Designing a minibinder for V-type ATP synthase subunit F

The surface that the binder covers on V-type ATP synthase subunit F from Haploplasma modicum spans several beta strands and the helices and loops beside them. It is rich in leucine and isoleucine, with aromatic, polar and charged residues among them.

The target sequence is: MKNNESIVCLGHDENALLFNSSGIRGIVVKDRSKLLDEINLLIKNDIKIILISDNFKKEVEEVRNELNGVYPIFLLLPLDGISKDGVEQIRKDVERATGINLF

The starting design, a minibinder of 94 residues, is: SSEELSKEIDALIKKIEADEASSDDEEIRGGFNILIEMLLQLKVLLEEYDDPEIEEAIEELVKALKRLFQSVLRLRRRRRKKKKKKKKKKKKKK

This is the structural model for those sequences.
């Protein structure tokens, strides 16, 4: 399984983990007050692309206003629109293919 | 190349749109629509940045979205099989 070290997915629930099977690390940030700390850690670690729940649009804009460079690039995604049945199907597909439990 | 990847994204969007249009399950259609939205955003990113590192990242995301698309298709198939079983059971009832 190939890991992409330059991309991370941030979300407020387990939907952030949907891309783990593709080598894209997911991080669940349940506490909104800790989101900026997590983003700053990713910037320090030279993450190039941050996939992030569109629920966090305001926090993304605050960070963008403070950035002087091109990176990281934020991609706002409607992660919260993915149903529980869809997440469960993905978990089953990954377990069947790899033997790894995502959650 | 960037041009080849953009064409690949377009083709995938068209495939998902066809499956979305033929689905009457609102949750399944919602899943397909989210995939389309994600792919359109990747096209914008690909057009905005001329950077091999970004292009490689987008390629990996497209692979991930293809796998997610297959998972939604499998969910739809399982739900359709459940409906077919229920119809068969009703027909045999007297």
């Amino acid at each position: 399984m190939k890991n992409n070290e330059s991309i991370v997915c941030l979300g407020h629930d387990e939907n952030a983990l949907l891309f783990n099977s593709s080598g894209i690390r997911g991080i669940v940030v349940k506490d909104r007050s800790k989101l900026l700390d997590e983003i700053n850690l990713l910037i320090k670690n030279d993450i190039k692309i941050i996939l992030i729940s569109d629920n966090f649009k305001k926090e993304v804009e605050e960070v963008r206003n403070e950035l002087n460079g091109v990176y990281p690039i934020f991609l706002l995604l409607p992660l919260d629109g993915i149903s529980k049945d869809g997440v469960e199907q993905i978990r089953k597909d990954v377990e069947r293919a790899t033997g790894i439990n995502l959650f | 190349s960037s041009e080849e990847l953009s064409k690949e994204i377009d083709a995938l969007i068209k495939k998902i749109e066809a499956d979305e249009a033929s689905s009457d399950d609102e949750e399944i259609r919602g899943g397909f629509n989210i995939l389309i939205e994600m792919l359109l955003q990747l096209k914008v990113l690909l057009e905005e940045y001329d950077d091999p590192e970004i292009e490689e990242a987008i390629e990996e995301l497209v692979k991930a979205l293809k796998r997610l698309f297959q998972s939604v298709l499998r969910l739809r198939r399982r739900r359709r099989k459940k409906k077919k079983k229920k119809k068969k059971k009703k027909k045999k009832k007297k």

All structures and outcomes here come from a structural model, so they are plausible predictions that no measurement has checked. Each step changes the working design, meaning the best binder so far.

What happens when G31M puts methionine into the binder's second helix? Computed binding goes up, and the change is kept. The starting design cannot be placed reliably on the target, whereas M31 now rests against target I82, G86 and I90. Methionine probably supplies a nonpolar surface that glycine lacks, and it may also steady the helix.

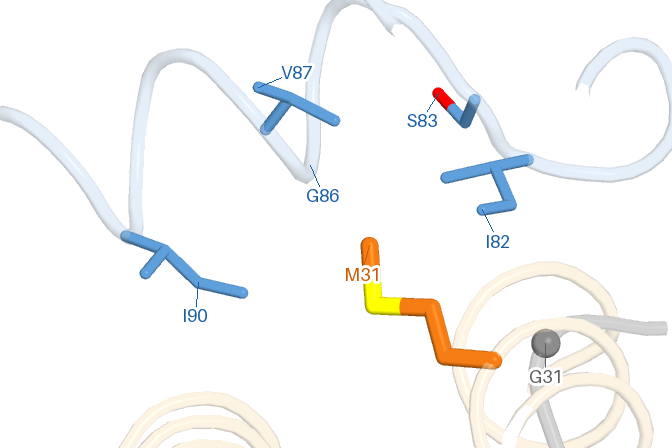
G31M is shown with target I82, S83, G86, V87 and I90, with the old residue gray, the new side chain orange and the target residues blue. Dashes in these pictures mark polar contacts in a single prediction; the description keeps to bonds found in a majority of the models.

Does K93P, in the loop at the binder's end, make a difference? Computed binding stays about level, so K93 remains. Neither residue holds a lasting contact with the target, and a few shifted contacts elsewhere bring no net benefit.

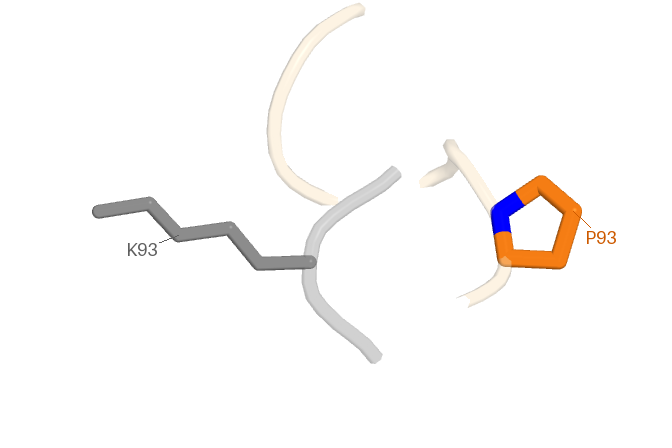
K93P is shown with the old binder laid onto the new pose and no target residue near enough to draw.

What about R76K in the third helix? The modelled interface is about as good as before, and R76 stays. The positive charge is preserved, and neither side chain steadily engages the target.

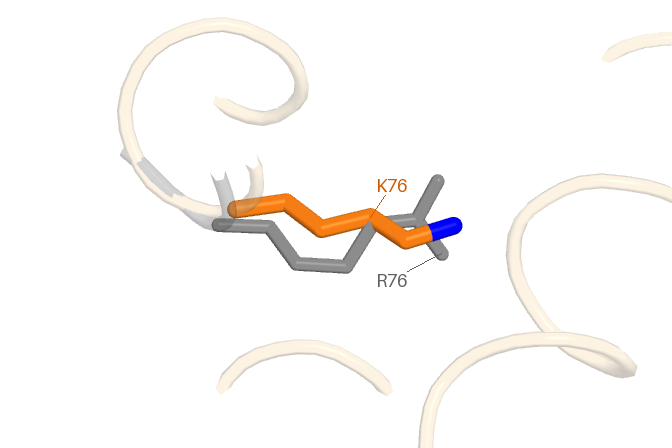
R76K is shown with no target residue within drawing range.

How do E27D and I34V in the second helix fare together with R79K in the third? The modelled interface improves, and all three enter the working design. Binder D27 keeps a hydrogen bond to target S83, adds one to its backbone, and no longer puts negative charge close to target D85. The smaller V34 still meets target P78 and I82 and adds L79. Binder position 79 trades a salt bridge with target D85 for a hydrogen bond to Q89. Less repulsion and a better fit are both plausible, but no single change can take the credit.

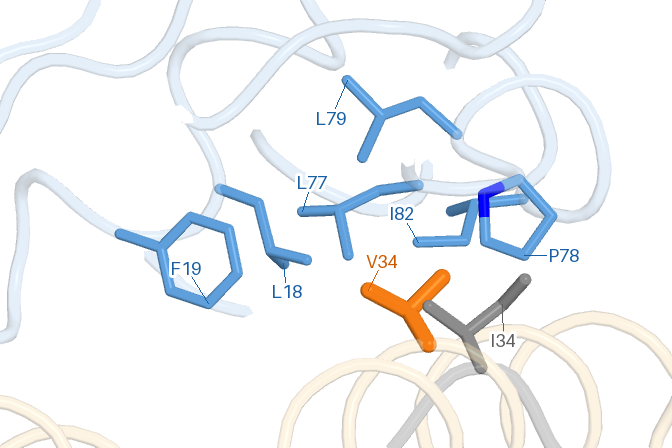
I34V is shown among target L18, F19, L77, P78, L79 and I82.

What does an aromatic ring do in the third helix, through L61F? It is expected to hurt, so L61 stays. Leucine lies against target I7 and I24, while phenylalanine meets F19, I24 and L51. Some contacts form elsewhere, but binder V34 loses target P78, binder M38 loses target L51, and binder A64 loses its backbone hydrogen bond to target S22. The ring may be displacing its neighbours.

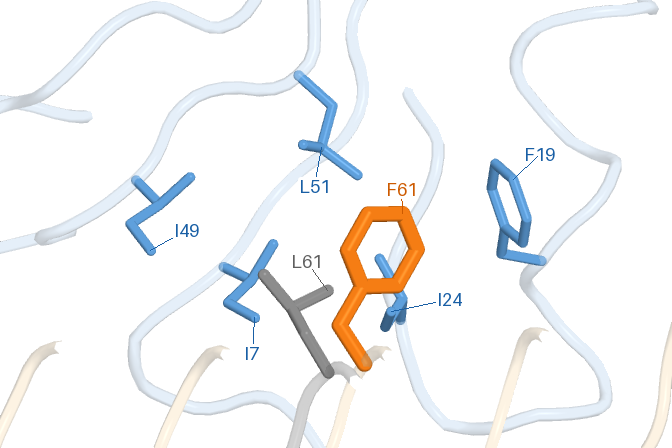
L61F is shown with target I7, F19, I24, I49 and L51.

And E56F, earlier in the same helix? Computed binding goes down, and the change is dropped. Neither residue has a steady partner on the target, so the contacts do not explain the loss.

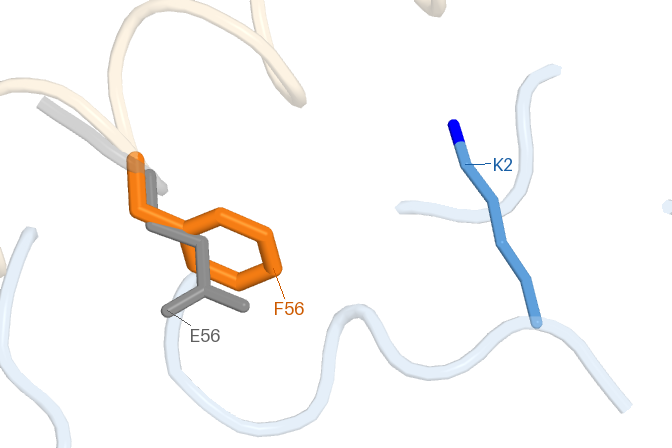
E56F is shown near target K2.

What follows when E37L removes a charge from the second helix? The modelled interface deteriorates, and E37 is retained. Both side chains lean on target P78, but with leucine, binder V34 loses that proline and binder S71 loses target I90. The more hydrophobic residue finds no new partner and seems to disturb existing packing.

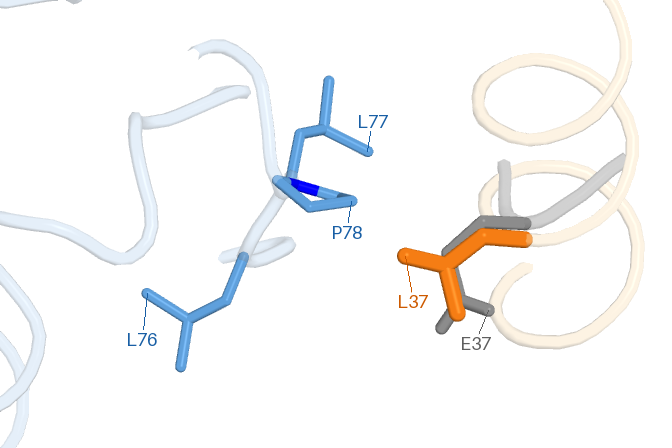
E37L is shown beside target L76, L77 and P78.

How does the third helix respond to R78K? Computed binding falls, so R78 stays. Both residues form a salt bridge with target D93 and sit near the like charge of target R96, and lysine also packs against D93. These similar contacts leave the decline unexplained.

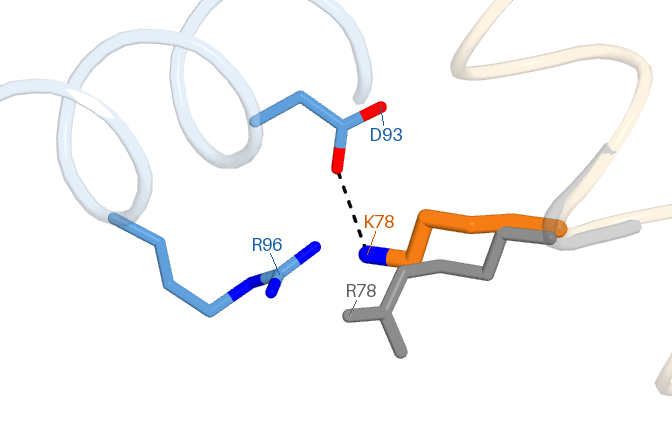
R78K is shown with target D93 and R96.

What comes of combining M31I and Q41L in the second helix with L68M in the third? Computed binding drops sharply, and all three are discarded. Beforehand, binder M31 covers target I82, G86 and I90, and binder L68 meets target L18 and F19. Binder Q41 lies on target L75 and hydrogen bonds to the backbone of L76, which a leucine side chain cannot do. Afterwards the binder has no reliable placement, and the blame cannot be assigned to any one change.

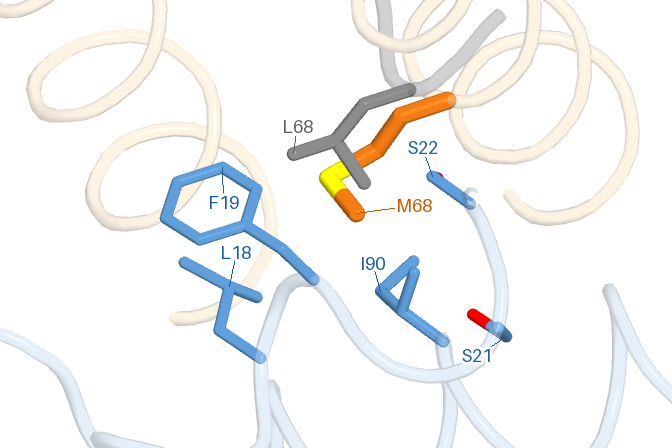
L68M is shown with target L18, F19, S21, S22 and I90.

Where does L75H, in the third helix, lead? It is expected to hurt and is not kept. Histidine preserves leucine's contacts with target Q89 and I90 and adds a hydrogen bond to D93, while binder S71 loses target I90. The new bond may not repay the cost of putting a polar ring against isoleucine.

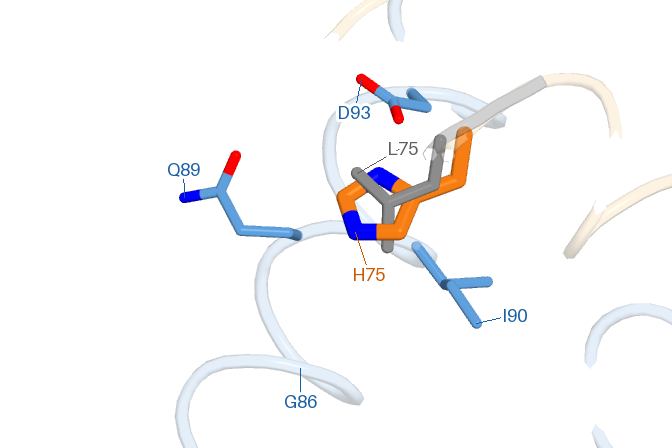
L75H is shown with target G86, Q89, I90 and D93.

What about its neighbour, with R74K? The modelled interface gets worse, and R74 remains. Arginine grazes target D93, V94 and A97, while lysine grazes only D93 and A97. Shorter reach may matter, though such faint contacts are thin evidence.

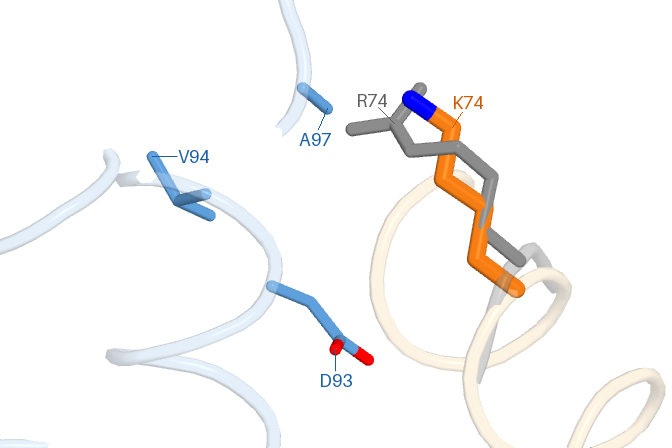
R74K is shown with target D93, V94 and A97.

What is the effect of trimming a third-helix side chain with V72A? Computed binding goes down, so V72 stays. Valine's light touch on target I90 disappears, as does the hydrogen bond from binder R67 to the backbone of target S22. Valine may help seat this stretch of helix.

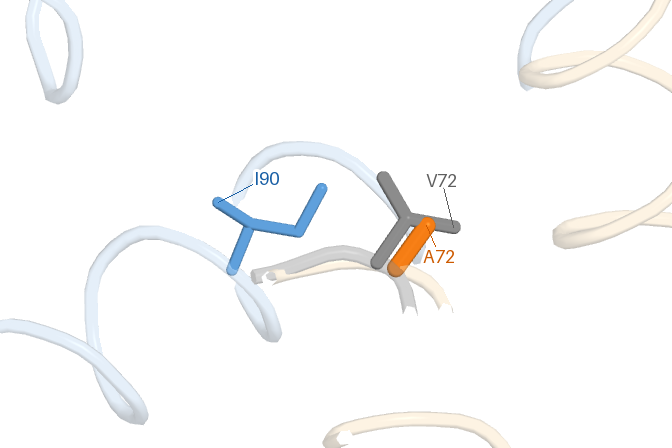
V72A is shown beside target I90.

What happens when E53R reverses a charge early in the third helix? The modelled interface deteriorates, and E53 is retained. Glutamate forms a salt bridge with target K48, whereas arginine brings a positive charge near that lysine. Attraction most likely turns into repulsion.

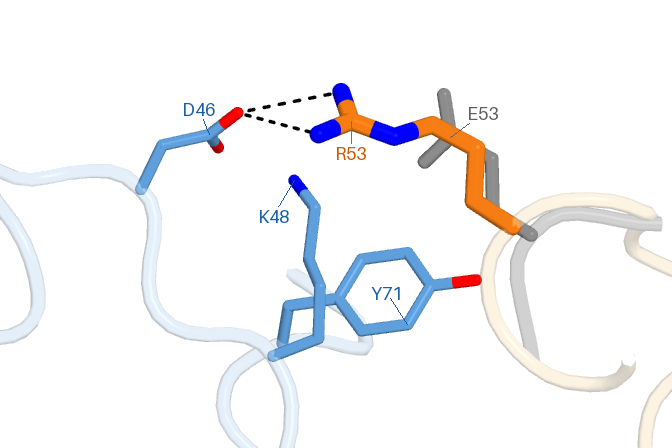
E53R is shown with target D46, K48 and Y71.

How does Y49R fare in the loop between the second and third helices? Computed binding rises, and R49 joins the working design. Tyrosine packs against target V70 and I73, which arginine only skims, but binder L61 gains a contact with target I49. The local contacts do not explain the gain, which may come from a small shift in how the binder sits.

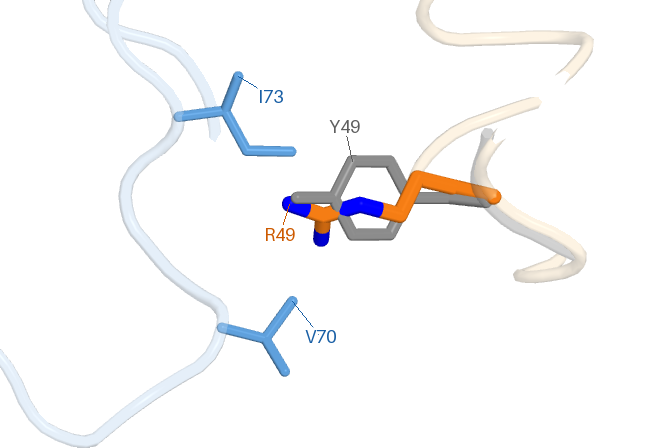
Y49R is shown with target V70 and I73.

Back in the third helix, what does R78T do? It is expected to hurt, so R78 stays. In the working design, arginine lies against target R96 despite their like charges, while threonine only just reaches target D93 and R96. Since lysine also fares worse here, arginine's length or broad charged tip may matter more than charge alone.

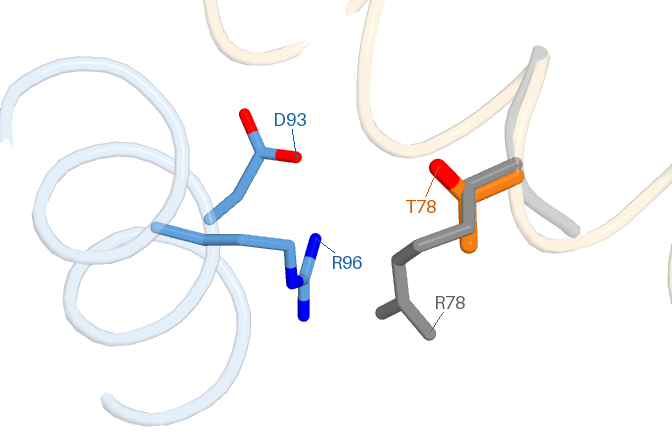
R78T is shown next to target D93 and R96.

What happens when M38A shortens a side chain in the second helix? Computed binding goes up by a large margin, and the change is carried forward. Methionine presses on target F19, L51 and L77, whereas alanine only brushes L77. Binder V34 now meets target L77 in place of I82, binder I54 gains target I49, and binder R74 gains target D93, although binder A64 loses its hydrogen bond to target S22. The methionine may have been a wedge that kept the helices from settling.

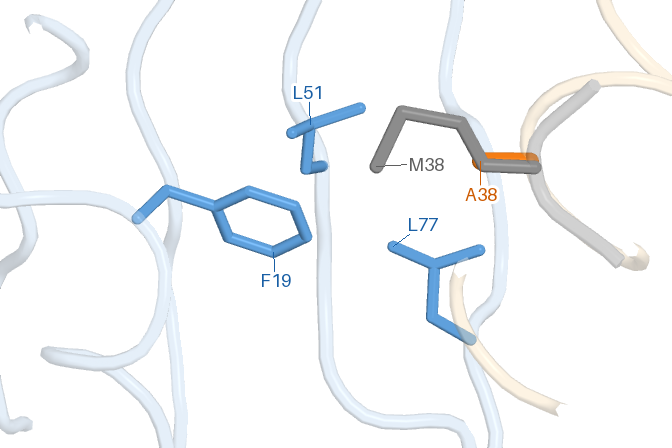
M38A is shown with target F19, L51 and L77.

Does S71L in the third helix alter the picture? Computed binding is essentially unchanged, and S71 stays. Serine lightly touches target I90, D93 and V94, while leucine sits more firmly against S21, I90 and V94. A backbone hydrogen bond to target S22 also moves from binder L68 to A64. The added packing brings no clear advantage.

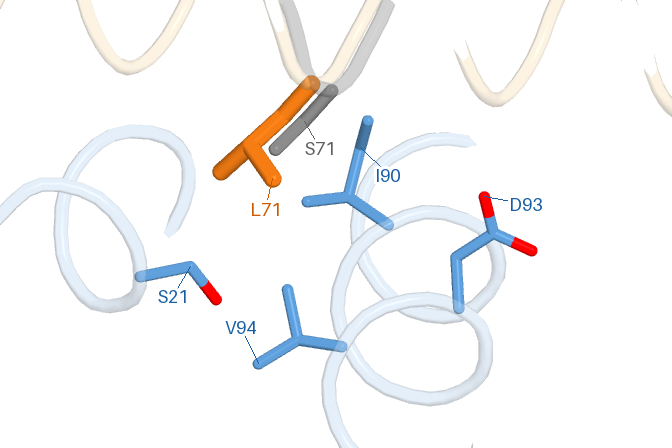
S71L is shown with target S21, I90, D93 and V94.

How does L61Y play out in the same helix? The modelled interface deteriorates greatly, so L61 remains. Leucine now fits against target I7, I49 and L51, while tyrosine meets I7, F19, I24 and L51. Despite gains elsewhere, binder I54 and A57 both lose target I49, and binder V34 loses target L77. Together with the phenylalanine result, this suggests that an aromatic ring is too bulky here.

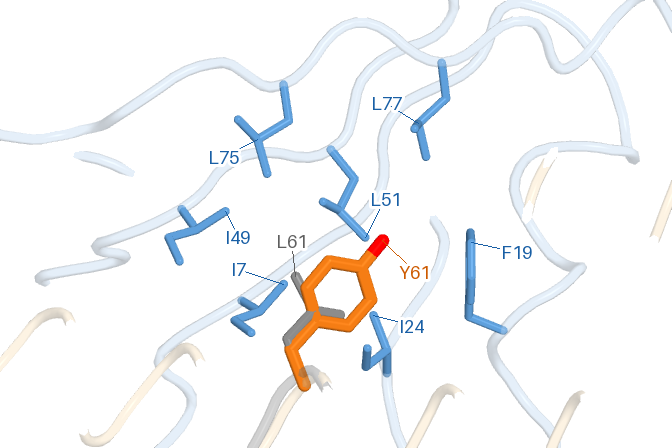
L61Y is shown among target I7, F19, I24, I49, L51, L75 and L77.

What does the charge reversal K82E do, late in the third helix? Computed binding holds about steady, and K82 is kept. Neither residue makes a persistent target contact, which probably explains the indifference.

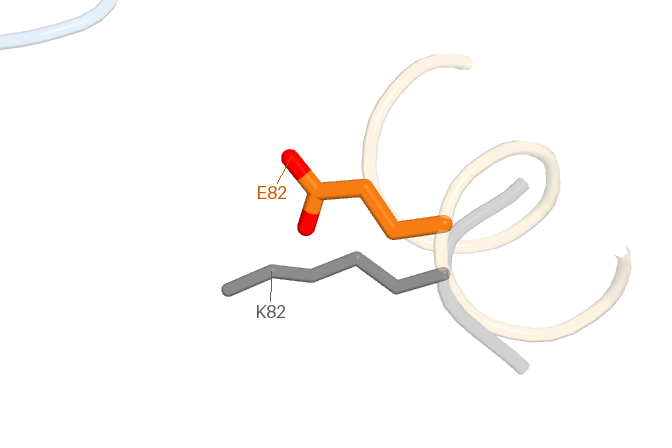
K82E is shown with no target residue close enough to include.

The best design overall carries E27D, G31M, I34V, M38A, Y49R and R79K. Its computed binding is far above that of the start, and its interface is predicted with confidence.

Its sequence is: SSEELSKEIDALIKKIEADEASSDDEDIRGMFNVLIEALLQLKVLLEERDDPEIEEAIEELVKALKRLFQSVLRLRRRKRKKKKKKKKKKKKKK

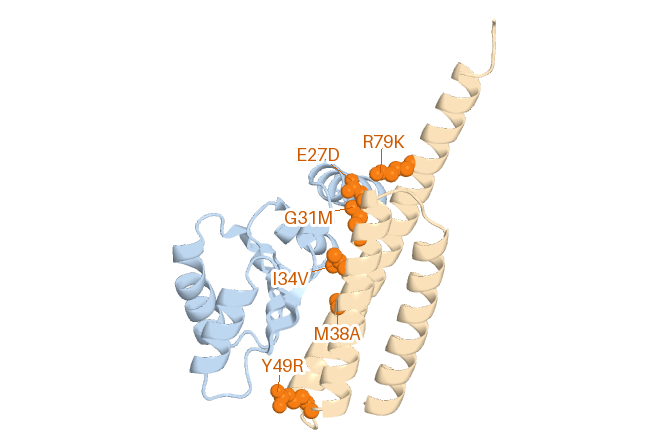
The whole final complex is shown with the target pale blue, the binder pale orange and the side chains that differ from the start as orange spheres.

The predictions favor a binder that lays two helices across this target with nonpolar side chains of well-matched size. On the second helix, that means methionine at 31 against target I82, G86 and I90, and a small residue such as alanine at 38, with V34, L42 and L45 following the target stretch from I73 to L79. On the third, leucine at 61 suits target I7, I49 and L51. Binder I54 and A57 add packing on target I49, binder L65 and L68 cover target F19, and binder V72 and L75 are favored near target I90.

Polar contacts complete the modelled interface. Binder D27, Q41 and R67 hydrogen bond to target S83, L76 and S22 respectively, and binder E53 pairs with target K48. Near target D93, arginine is preferred to lysine at binder positions 74 and 78.

The predictions argue against aromatic rings at binder positions 56 and 61, methionine's bulk at 38, leucine at 37, positive charge at 53, alanine at 72, histidine at 75, threonine at 78, and the combination of M31I, Q41L and L68M. They favor side chains that let both helices settle on the target, even when an individual residue touches less of it.